# Fitting an antibody to an SMI1/KNR4 family protein

A surface that mixes charged and nonpolar groups poses a double problem: a partner must cover the hydrocarbon while compensating any charge it removes from water. The site studied here, on an SMI1/KNR4 family protein from Gammaproteobacteria, set carboxylates and arginines among aromatic and aliphatic side chains.

Target sequence: MFQNTFKPFSEDELPQGFNYPVKYLELSKNLKPLHSIPYFSWWFYDAVEPLDETMEIYFSLTGCKNLIVFARDGDWAACFDATDYSGDPKVLVYDLGNRENHYEKKILMNG

Starting antibody Fv: VH: EVQLVESGGGLVQPGGSLKLSCAASGFTFSEASMNWVRQAPGKGLEWVARIRAEMDSYDTYYADSVKDRFTISRDDSKNTAYLQMNNLKTEDTAVYYCARGAIFSPYTILYWGQGTLVTVSS VL: QTVVTQEPSLTVSPGGTVTLTCGSSTGAVTDNDHANWVQQKPGQAPRGLIGSTNYRISGTPARFSGSLLGGKAALTLSGVQPEDEAEYYCLLISRDGAVFGGGTKLTVL

Folding the sequences together gives this model.
Amino acid sequence: MFQNTFKPFSEDELPQGFNYPVKYLELSKNLKPLHSIPYFSWWFYDAVEPLDETMEIYFSLTGCKNLIVFARDGDWAACFDATDYSGDPKVLVYDLGNRENHYEKKILMNG
Amino acid sequence: EVQLVESGGGLVQPGGSLKLSCAASGFTFSEASMNWVRQAPGKGLEWVARIRAEMDSYDTYYADSVKDRFTISRDDSKNTAYLQMNNLKTEDTAVYYCARGAIFSPYTILYWGQGTLVTVSS
Amino acid sequence: QTVVTQEPSLTVSPGGTVTLTCGSSTGAVTDNDHANWVQQKPGQAPRGLIGSTNYRISGTPARFSGSLLGGKAALTLSGVQPEDEAEYYCLLISRDGAVFGGGTKLTVL
């Protein structure tokens, strides 16, 4: 159950002005540092479907249309806010089973 | 193209066992939730079981009517889901469909196979 | 246990508009019930049309739309075609499982 790498959505699919955090791109190439963290349970999303289709279903699941999903932990989804152009976008975390359960995180690496 | 192909159905006596297989292709199997749904002759659809993806620790769920008799499982290296059915009863007679959800959503059941017939009869 | 209720049958003329509904015994249907809609023609396997209330999967004709309406999930067909004659199942999905409605037989006359 250990990922070593993952494939982000390609940069040409990203909304204009949005950039991934640098740390996220580093992790996409090497997840080993996370393997030693006890009870770390997040699975980083491997983009195998087009971003626009993924955002559409996440809009249906959450009511929020500007989500770029990047990780899952069971029913919880961690998503970048696609409208945050700072290069360190805030992270929105949703319970996909009950969309009223969600929270916001400003710093990606604290997850 | 997404394909789901069920096999392993047949005629079995009450109290017997069968194991169904669902061979999958055309998508990243390890990221999809897989479901079994059945349809008794002339009746509607009934959800039977779900096994979630690797990211969800392969959690399993069952309808009350089959709990403790049926076991859903998967082998991601073979792109195959399974349904082990034990202590079969005549009311288990149905076409059994394999179905998957969208890869990015655990709360859909959208892509279906052709089904395999299980007949439980003396 | 949750009971999901659908109209047993509905009739619509070609080109007309019809709305199928999906109610729950536990209360109003919300987006957290994750309604899915499935079409089944006689002698055929089911075909998924809509998930997550209103998400139309690839290959579902644009005349099909999903929504919440009056405390129920709704499937609206606009500009109905003869080939839309089928049985339509709603299902509500939870963490622990799923419940199908009894199905609506849609007749196109």
């Amino acid at each position: 159950m250990f990922q070593n790498t993952f494939k982000p959505f390609s940069e040409d699919e990203l909304p204009q002005g949005f950039n991934y955090p640098v740390k996220y791109l580093e992790l996409s190439k090497n997840l080993k540092p996370l393997h030693s963290i006890p009870y770390f349970s997040w699975w980083f999303y491997d983009a195998v479907e087009p971003l626009d289709e993924t955002m559409e279903i996440y809009f249906s699941l959450t009511g929020c249309k500007n989500l770029i999903v990047f990780a899952r932990d069971g029913d919880w989804a961690a998503c970048f806010d696609a409208t945050d152009y700072s290069g360190d976008p805030k992270v929105l975390v949703y319970d996909l089973g009950n969309r009223e359960n969600h929270y916001e995180k400003k710093i990606l690496m604290n997850g | 193209e997404v394909q789901l192909v069920e096999s392993g159905g047949g005629l079995v006596q009450p109290g017997g066992s069968l194991k169904l297989s669902c061979a999958a292709s055309g998508f990243t199997f390890s990221e999809a939730s897989m479901n079994w749904v059945r349809q008794a002759p002339g009746k509607g659809l009934e959800w039977v079981a779900r096994i979630r993806a690797e990211m969800d620790s392969y959690d399993t769920y069952y309808a009350d009517s089959v709990k403790d008799r049926f076991t859903i499982s998967r082998d991601d290296s073979k792109n195959t889901a399974y349904l082990q059915m034990n202590n079969l009863k005549t009311e288990d007679t149905a076409v059994y469909y394999c179905a998957r959800g969208a890869i990015f959503s655990p709360y859909t059941i959208l892509y279906w196979g052709q089904g395999t017939l299980v007949t439980v009869s003396s | 246990q949750t009971v999901v209720t659908q109209e047993p049958s509905l009739t619509v003329s070609p080109g007309g508009t019809v709305t199928l509904t999906c109610g729950s015994s536990t209360g109003a249907v919300t987006d957290n019930d994750h309604a899915n809609w499935v079409q089944q023609k006689p002698g055929q396997a089911p075909r998924g049309l809509i998930g997550s209330t209103n998400y139309r999967i690839s290959g579902t004709p644009a005349r099909f739309s999903g929504s919440l309406l009056g405390g129920k999930a709704a499937l609206t067909l606009s500009g109905v075609q003869p080939e839309d004659e089928a049985e339509y199942y709603c299902l509500l999905i939870s963490r622990d499982g799923a419940v199908f409605g009894g199905g609506t037989k849609l007749t196109v006359l």

All structures and binding changes were computed, not measured in the laboratory. HC and LC mark the antibody's heavy and light chain residues, and unmarked residues belong to the target. Numbering is sequential along each chain. Each mutant was made from, and compared with, the best design so far, called the template.

## 1. HC E31K, HC I103Y and LC D31T

This mutant, set against the starting design, was predicted to be a stronger binder and became the template. HC Glu31 had lain near the like charge of Asp46, whereas lysine formed a salt bridge with it and touched Val48. HC Tyr103 kept isoleucine's contact with Val48 and added Glu49. At LC 31, a salt bridge to Arg99 became a hydrogen bond. Relief of repulsion plausibly helped, although no substitution was isolated.

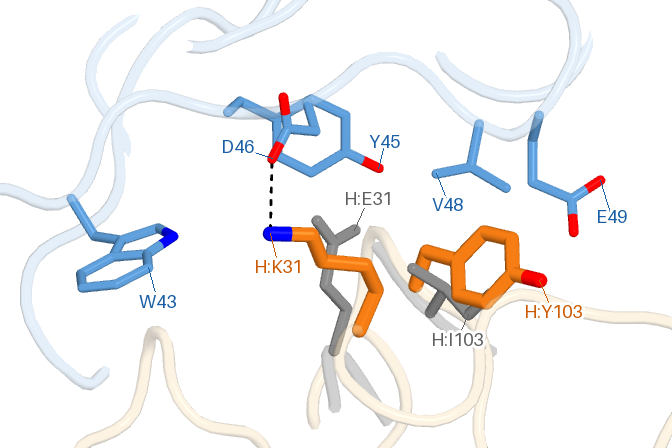
HC E31K and HC I103Y near Asp46, Val48 and Glu49, with old side chains gray, new ones orange and target residues blue. These views use one predicted model apiece and draw its polar contacts as dashes; a bond that most other predictions lack is treated as absent in the text.

## 2. HC F104Y

Relative to the template, HC F104Y did not appreciably alter the predicted association and was not kept. Tyrosine gained Tyr45 and hydrogen bonds to the Asp46 and Val48 backbone, but lost Ile57 and a backbone hydrogen bond with Tyr58. These changes may have cancelled.

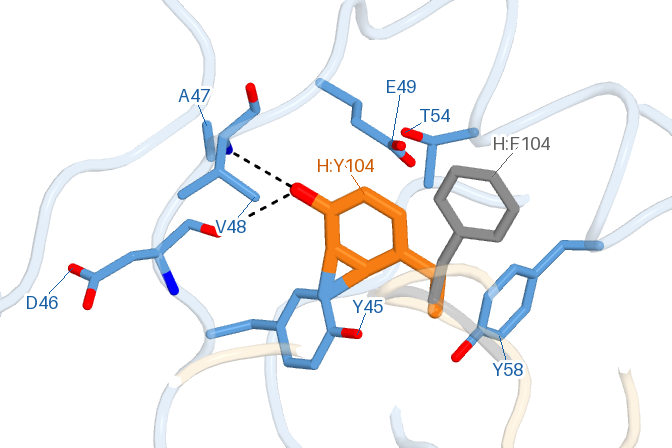
HC F104Y with Tyr45, Asp46, Val48 and Tyr58.

## 3. HC T108I

As a result of HC T108I, much predicted affinity was gained, and the substitution was carried forward. Threonine had only grazed the helical Ile57, while isoleucine packed against it. Matching two aliphatic side chains apparently outweighed losses elsewhere, including the salt bridge from HC Asp56 to Arg72. A new hydrogen bond from the HC Phe104 backbone to Arg72 may have contributed.

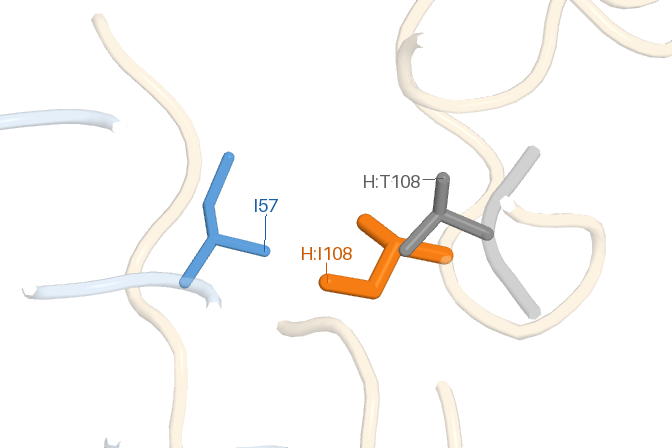
HC T108I beside Ile57.

## 4. HC Y103S

The effect of HC Y103S on modelled binding was negative, so tyrosine stayed. Serine hydrogen-bonded to Glu49 but gave up the ring's packing against Val48 and Glu49. A small polar group, competing with water, probably could not repay the lost surface.

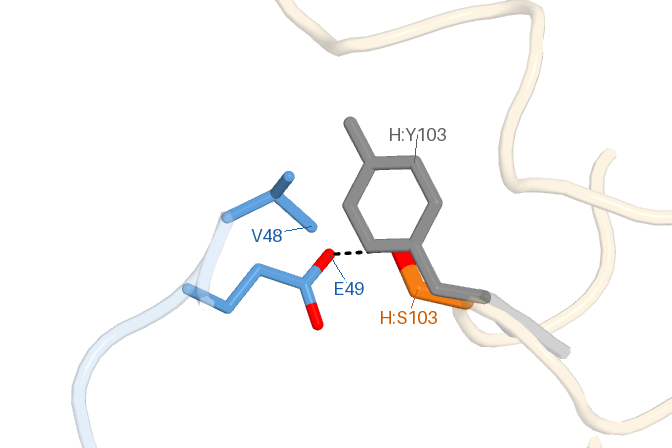
HC Y103S beside Val48 and Glu49.

## 5. HC Y107F

The HC Y107F mutant was computed to be a roughly equivalent binder, and the template stood. Phenylalanine lost the hydrogen bond to Asp75 yet still lay against Leu61, Asp75, Leu96 and Gly97. The ring seemed to matter more than the hydroxyl, though a new backbone hydrogen bond from LC Ser52 to Ser60 may have compensated.

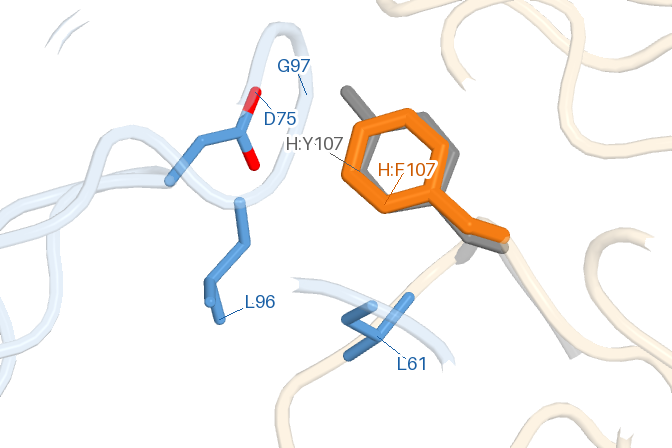
HC Y107F among Leu61, Asp75, Leu96 and Gly97.

## 6. LC N54Q, LC Y55E and LC R95D

Together these substitutions greatly weakened the predicted association and were dropped. The antibody adopted a different pose: LC 54 exchanged Ser60 for Asp46, and LC 55 left Glu56 and Ile57 for Trp43 and Arg72. LC Asp95 found no stable partner where arginine had bridged the target's Asp75 and Asp95. Presenting a carboxylate to that pair may have disfavored the original arrangement.

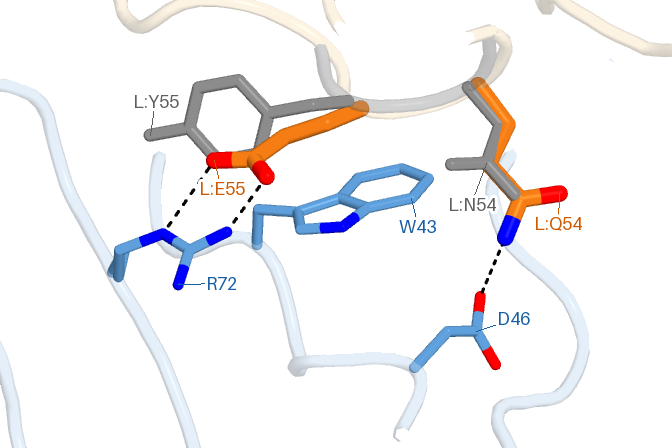
LC Y55E and LC N54Q with Trp43, Asp46 and Arg72, the template superimposed on the mutant's pose.

## 7. HC Y103V, LC Y55R and LC R95K

With these substitutions, much predicted affinity was lost, and the template was retained. The mutant could not be placed reliably, so no new contacts explained the result. It lacked two rings that had covered Val48, Glu49, Glu56 and Ile57, and whether lysine alone could replace LC Arg95 remained open.

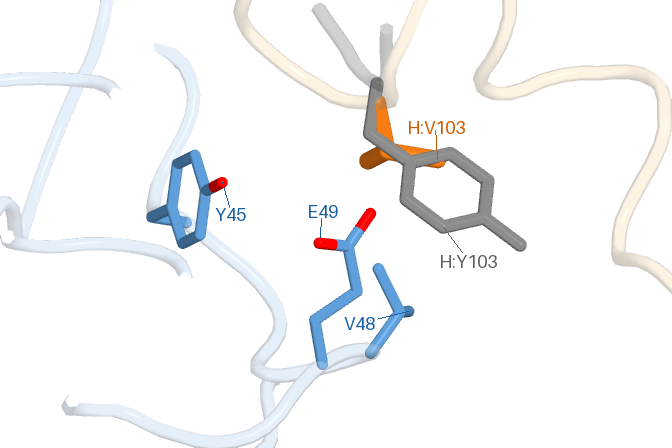
HC Y103V near Tyr45, Val48 and Glu49, the mutant superimposed on the template's pose.

## 8. HC M55W, LC N32H and LC S52A

The combined effect on computed binding was strongly negative, and none was kept. HC Trp55 retained Trp43 but exchanged Arg72 for Tyr45, while LC Ala52 settled against Leu61. LC His32 bonded to Asn98 instead of Glu100 and the Arg99 backbone, and LC His34 lost its bond to Gly97. The bulkier rings may have fitted poorly, but the contacts did not explain so large a loss.

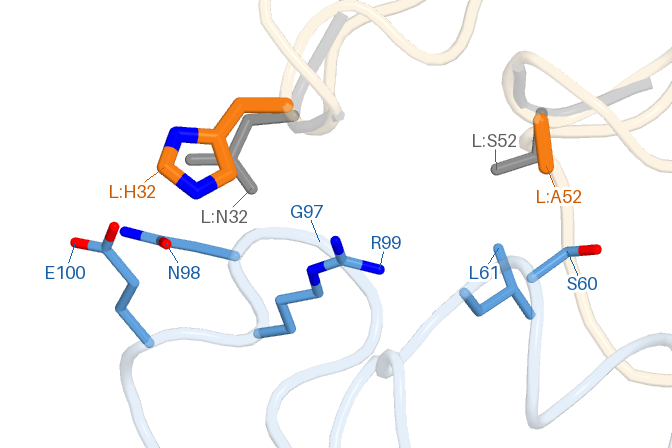
LC N32H and LC S52A with Ser60, Leu61, Asn98, Arg99 and Glu100.

## 9. LC R95Y

The LC R95Y mutant was predicted to be a weaker binder and was set aside. Tyrosine merely brushed Asp75, forfeiting the salt bridges to Asp75 and Asp95. Extra packing by HC Phe104 did not make up the difference, suggesting that this acidic pair needed a cation.

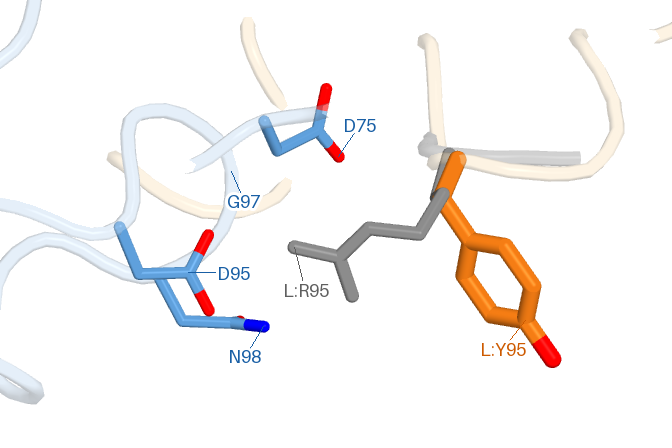
LC R95Y near the target's Asp75 and Asp95.

## 10. HC Y103M, HC F104W and LC Y55F

Relative to the template, this combination sharply weakened the modelled association and was discarded. HC Met103 and LC Phe55 kept their predecessors' partners, while HC Trp104 added Glu49, Ile57 and a backbone bond with Tyr58. The contacts thus offered no explanation.

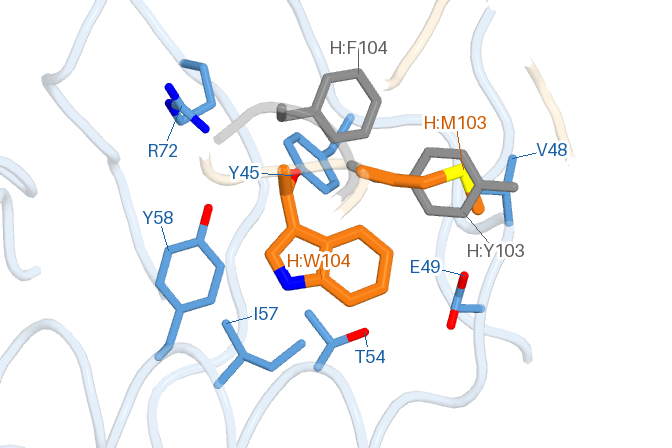
HC F104W and HC Y103M with Tyr45, Val48, Glu49, Ile57, Tyr58 and Arg72.

## 11. HC F104Y

As a result of HC F104Y, predicted affinity was this time gained, and the mutant became the template. Tyrosine preserved the Tyr45 contact and the backbone bond to Arg72 while also reaching Trp43. The template differed from that of mutant 2 only by HC T108I, which presumably repositioned the loop so that tyrosine could meet both aromatic residues.

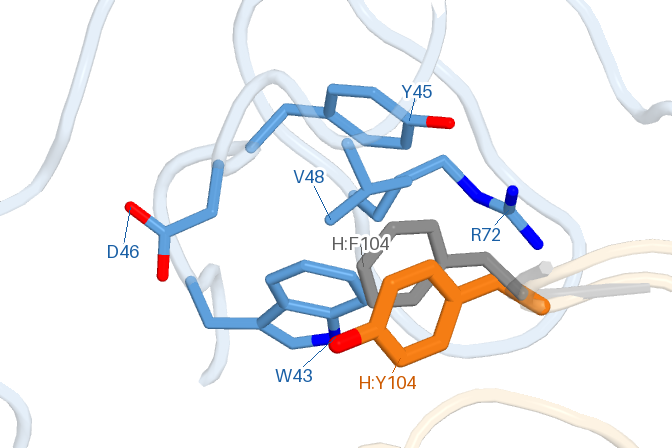
HC F104Y with Trp43, Tyr45 and Arg72.

## 12. LC N32S

The effect of LC N32S on predicted binding was about neutral, and asparagine stayed. Serine hydrogen-bonded to Asn98 in place of Glu100 and the Arg99 backbone. This polar loop apparently accepted alternative pairings.

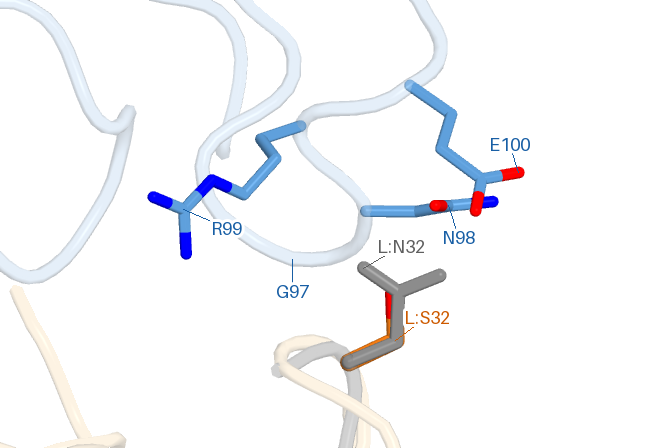
LC N32S beside Asn98, Arg99 and Glu100.

## 13. HC M55F, HC S105V and LC N32Q

This mutant was computed to bind about as well as the template and was not adopted. HC Phe55 lost Gln3 and a backbone bond to Trp43 but rested against Trp43 and Arg72, and HC Val105 closed on Leu61. LC Gln32 switched its hydrogen bonding to Asn98, as serine had. Added packing may have balanced lost polar contacts.

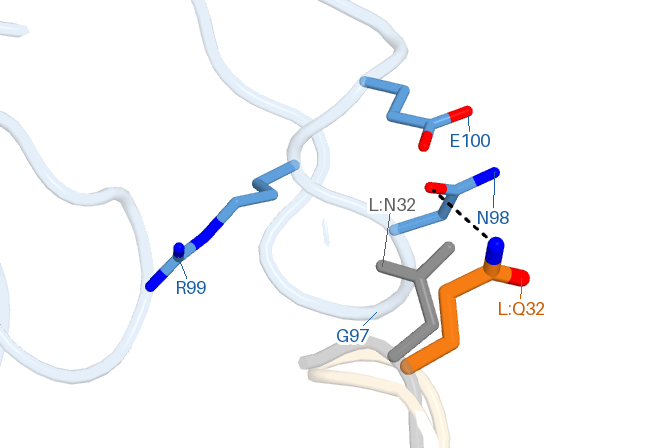
LC N32Q beside Asn98, Arg99 and Glu100.

## 14. HC R52Y

HC R52Y weakened the predicted association, so arginine remained. Tyrosine made no lasting contact, whereas arginine had paired with Asp75 despite lying near Arg72. LC Arg95 also lost its bridge to Asp95. The attraction to Asp75 seemed to outweigh the neighboring repulsion.

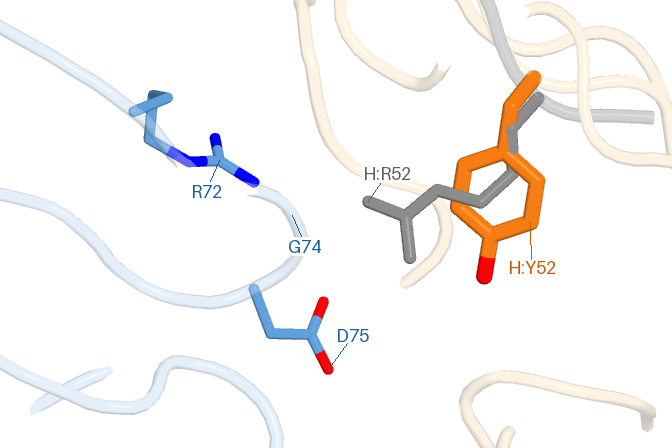
HC R52Y near Arg72, Gly74 and Asp75.

## 15. HC K31E, HC Y103F and LC R95Y

These substitutions cost a great deal of predicted affinity and were rejected. HC Phe103 preserved the packing against Val48 and Glu49, but HC Glu31 again faced Asp46, and LC Tyr95 lost the bridges to Asp75 and Asp95. The loss exceeded that from LC R95Y alone, consistent with an added penalty for charge reversal.

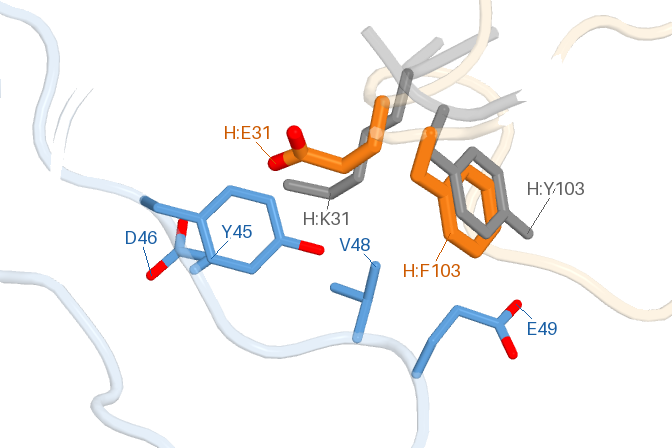
HC Y103F and HC K31E near Asp46, Val48 and Glu49.

## What the site favored

Mutant 11 was the best design overall, carrying HC E31K, I103Y, F104Y and T108I with LC D31T. Its interface was modelled confidently, and its predicted binding far surpassed that of the start.

Final sequence: VH: EVQLVESGGGLVQPGGSLKLSCAASGFTFSKASMNWVRQAPGKGLEWVARIRAEMDSYDTYYADSVKDRFTISRDDSKNTAYLQMNNLKTEDTAVYYCARGAYYSPYIILYWGQGTLVTVSS VL: QTVVTQEPSLTVSPGGTVTLTCGSSTGAVTTNDHANWVQQKPGQAPRGLIGSTNYRISGTPARFSGSLLGGKAALTLSGVQPEDEAEYYCLLISRDGAVFGGGTKLTVL

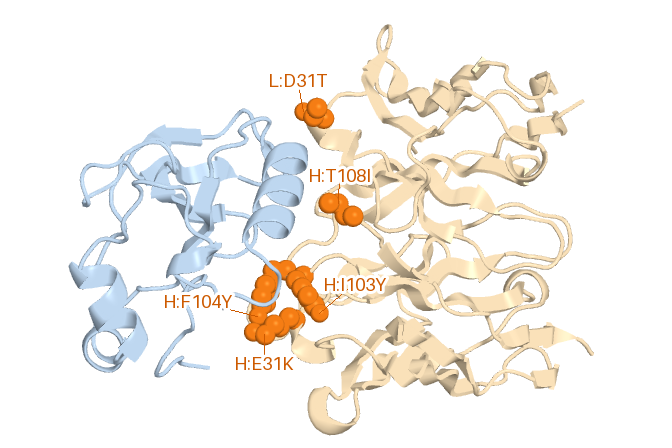
The final complex, with the target pale blue, the antibody pale orange and substituted side chains as orange spheres.

The predictions favored cations opposite the target's aspartates: HC Arg52 at Asp75, LC Arg95 at Asp75 and Asp95 and, less certainly, HC Lys31 at Asp46. They also favored aliphatic HC Ile108 against Ile57, a large side chain such as HC Tyr103 over Val48 and Glu49 and, once HC Ile108 was present, HC Tyr104 against Trp43 and Tyr45. HC 107 accepted either tyrosine or phenylalanine, and LC 32 tolerated serine or glutamine.

They disfavored replacing either arginine with tyrosine or shrinking HC 103 to serine. Tryptophan at HC 55 or HC 104 and replacements of LC Tyr55 also warranted caution, although these appeared only in combinations.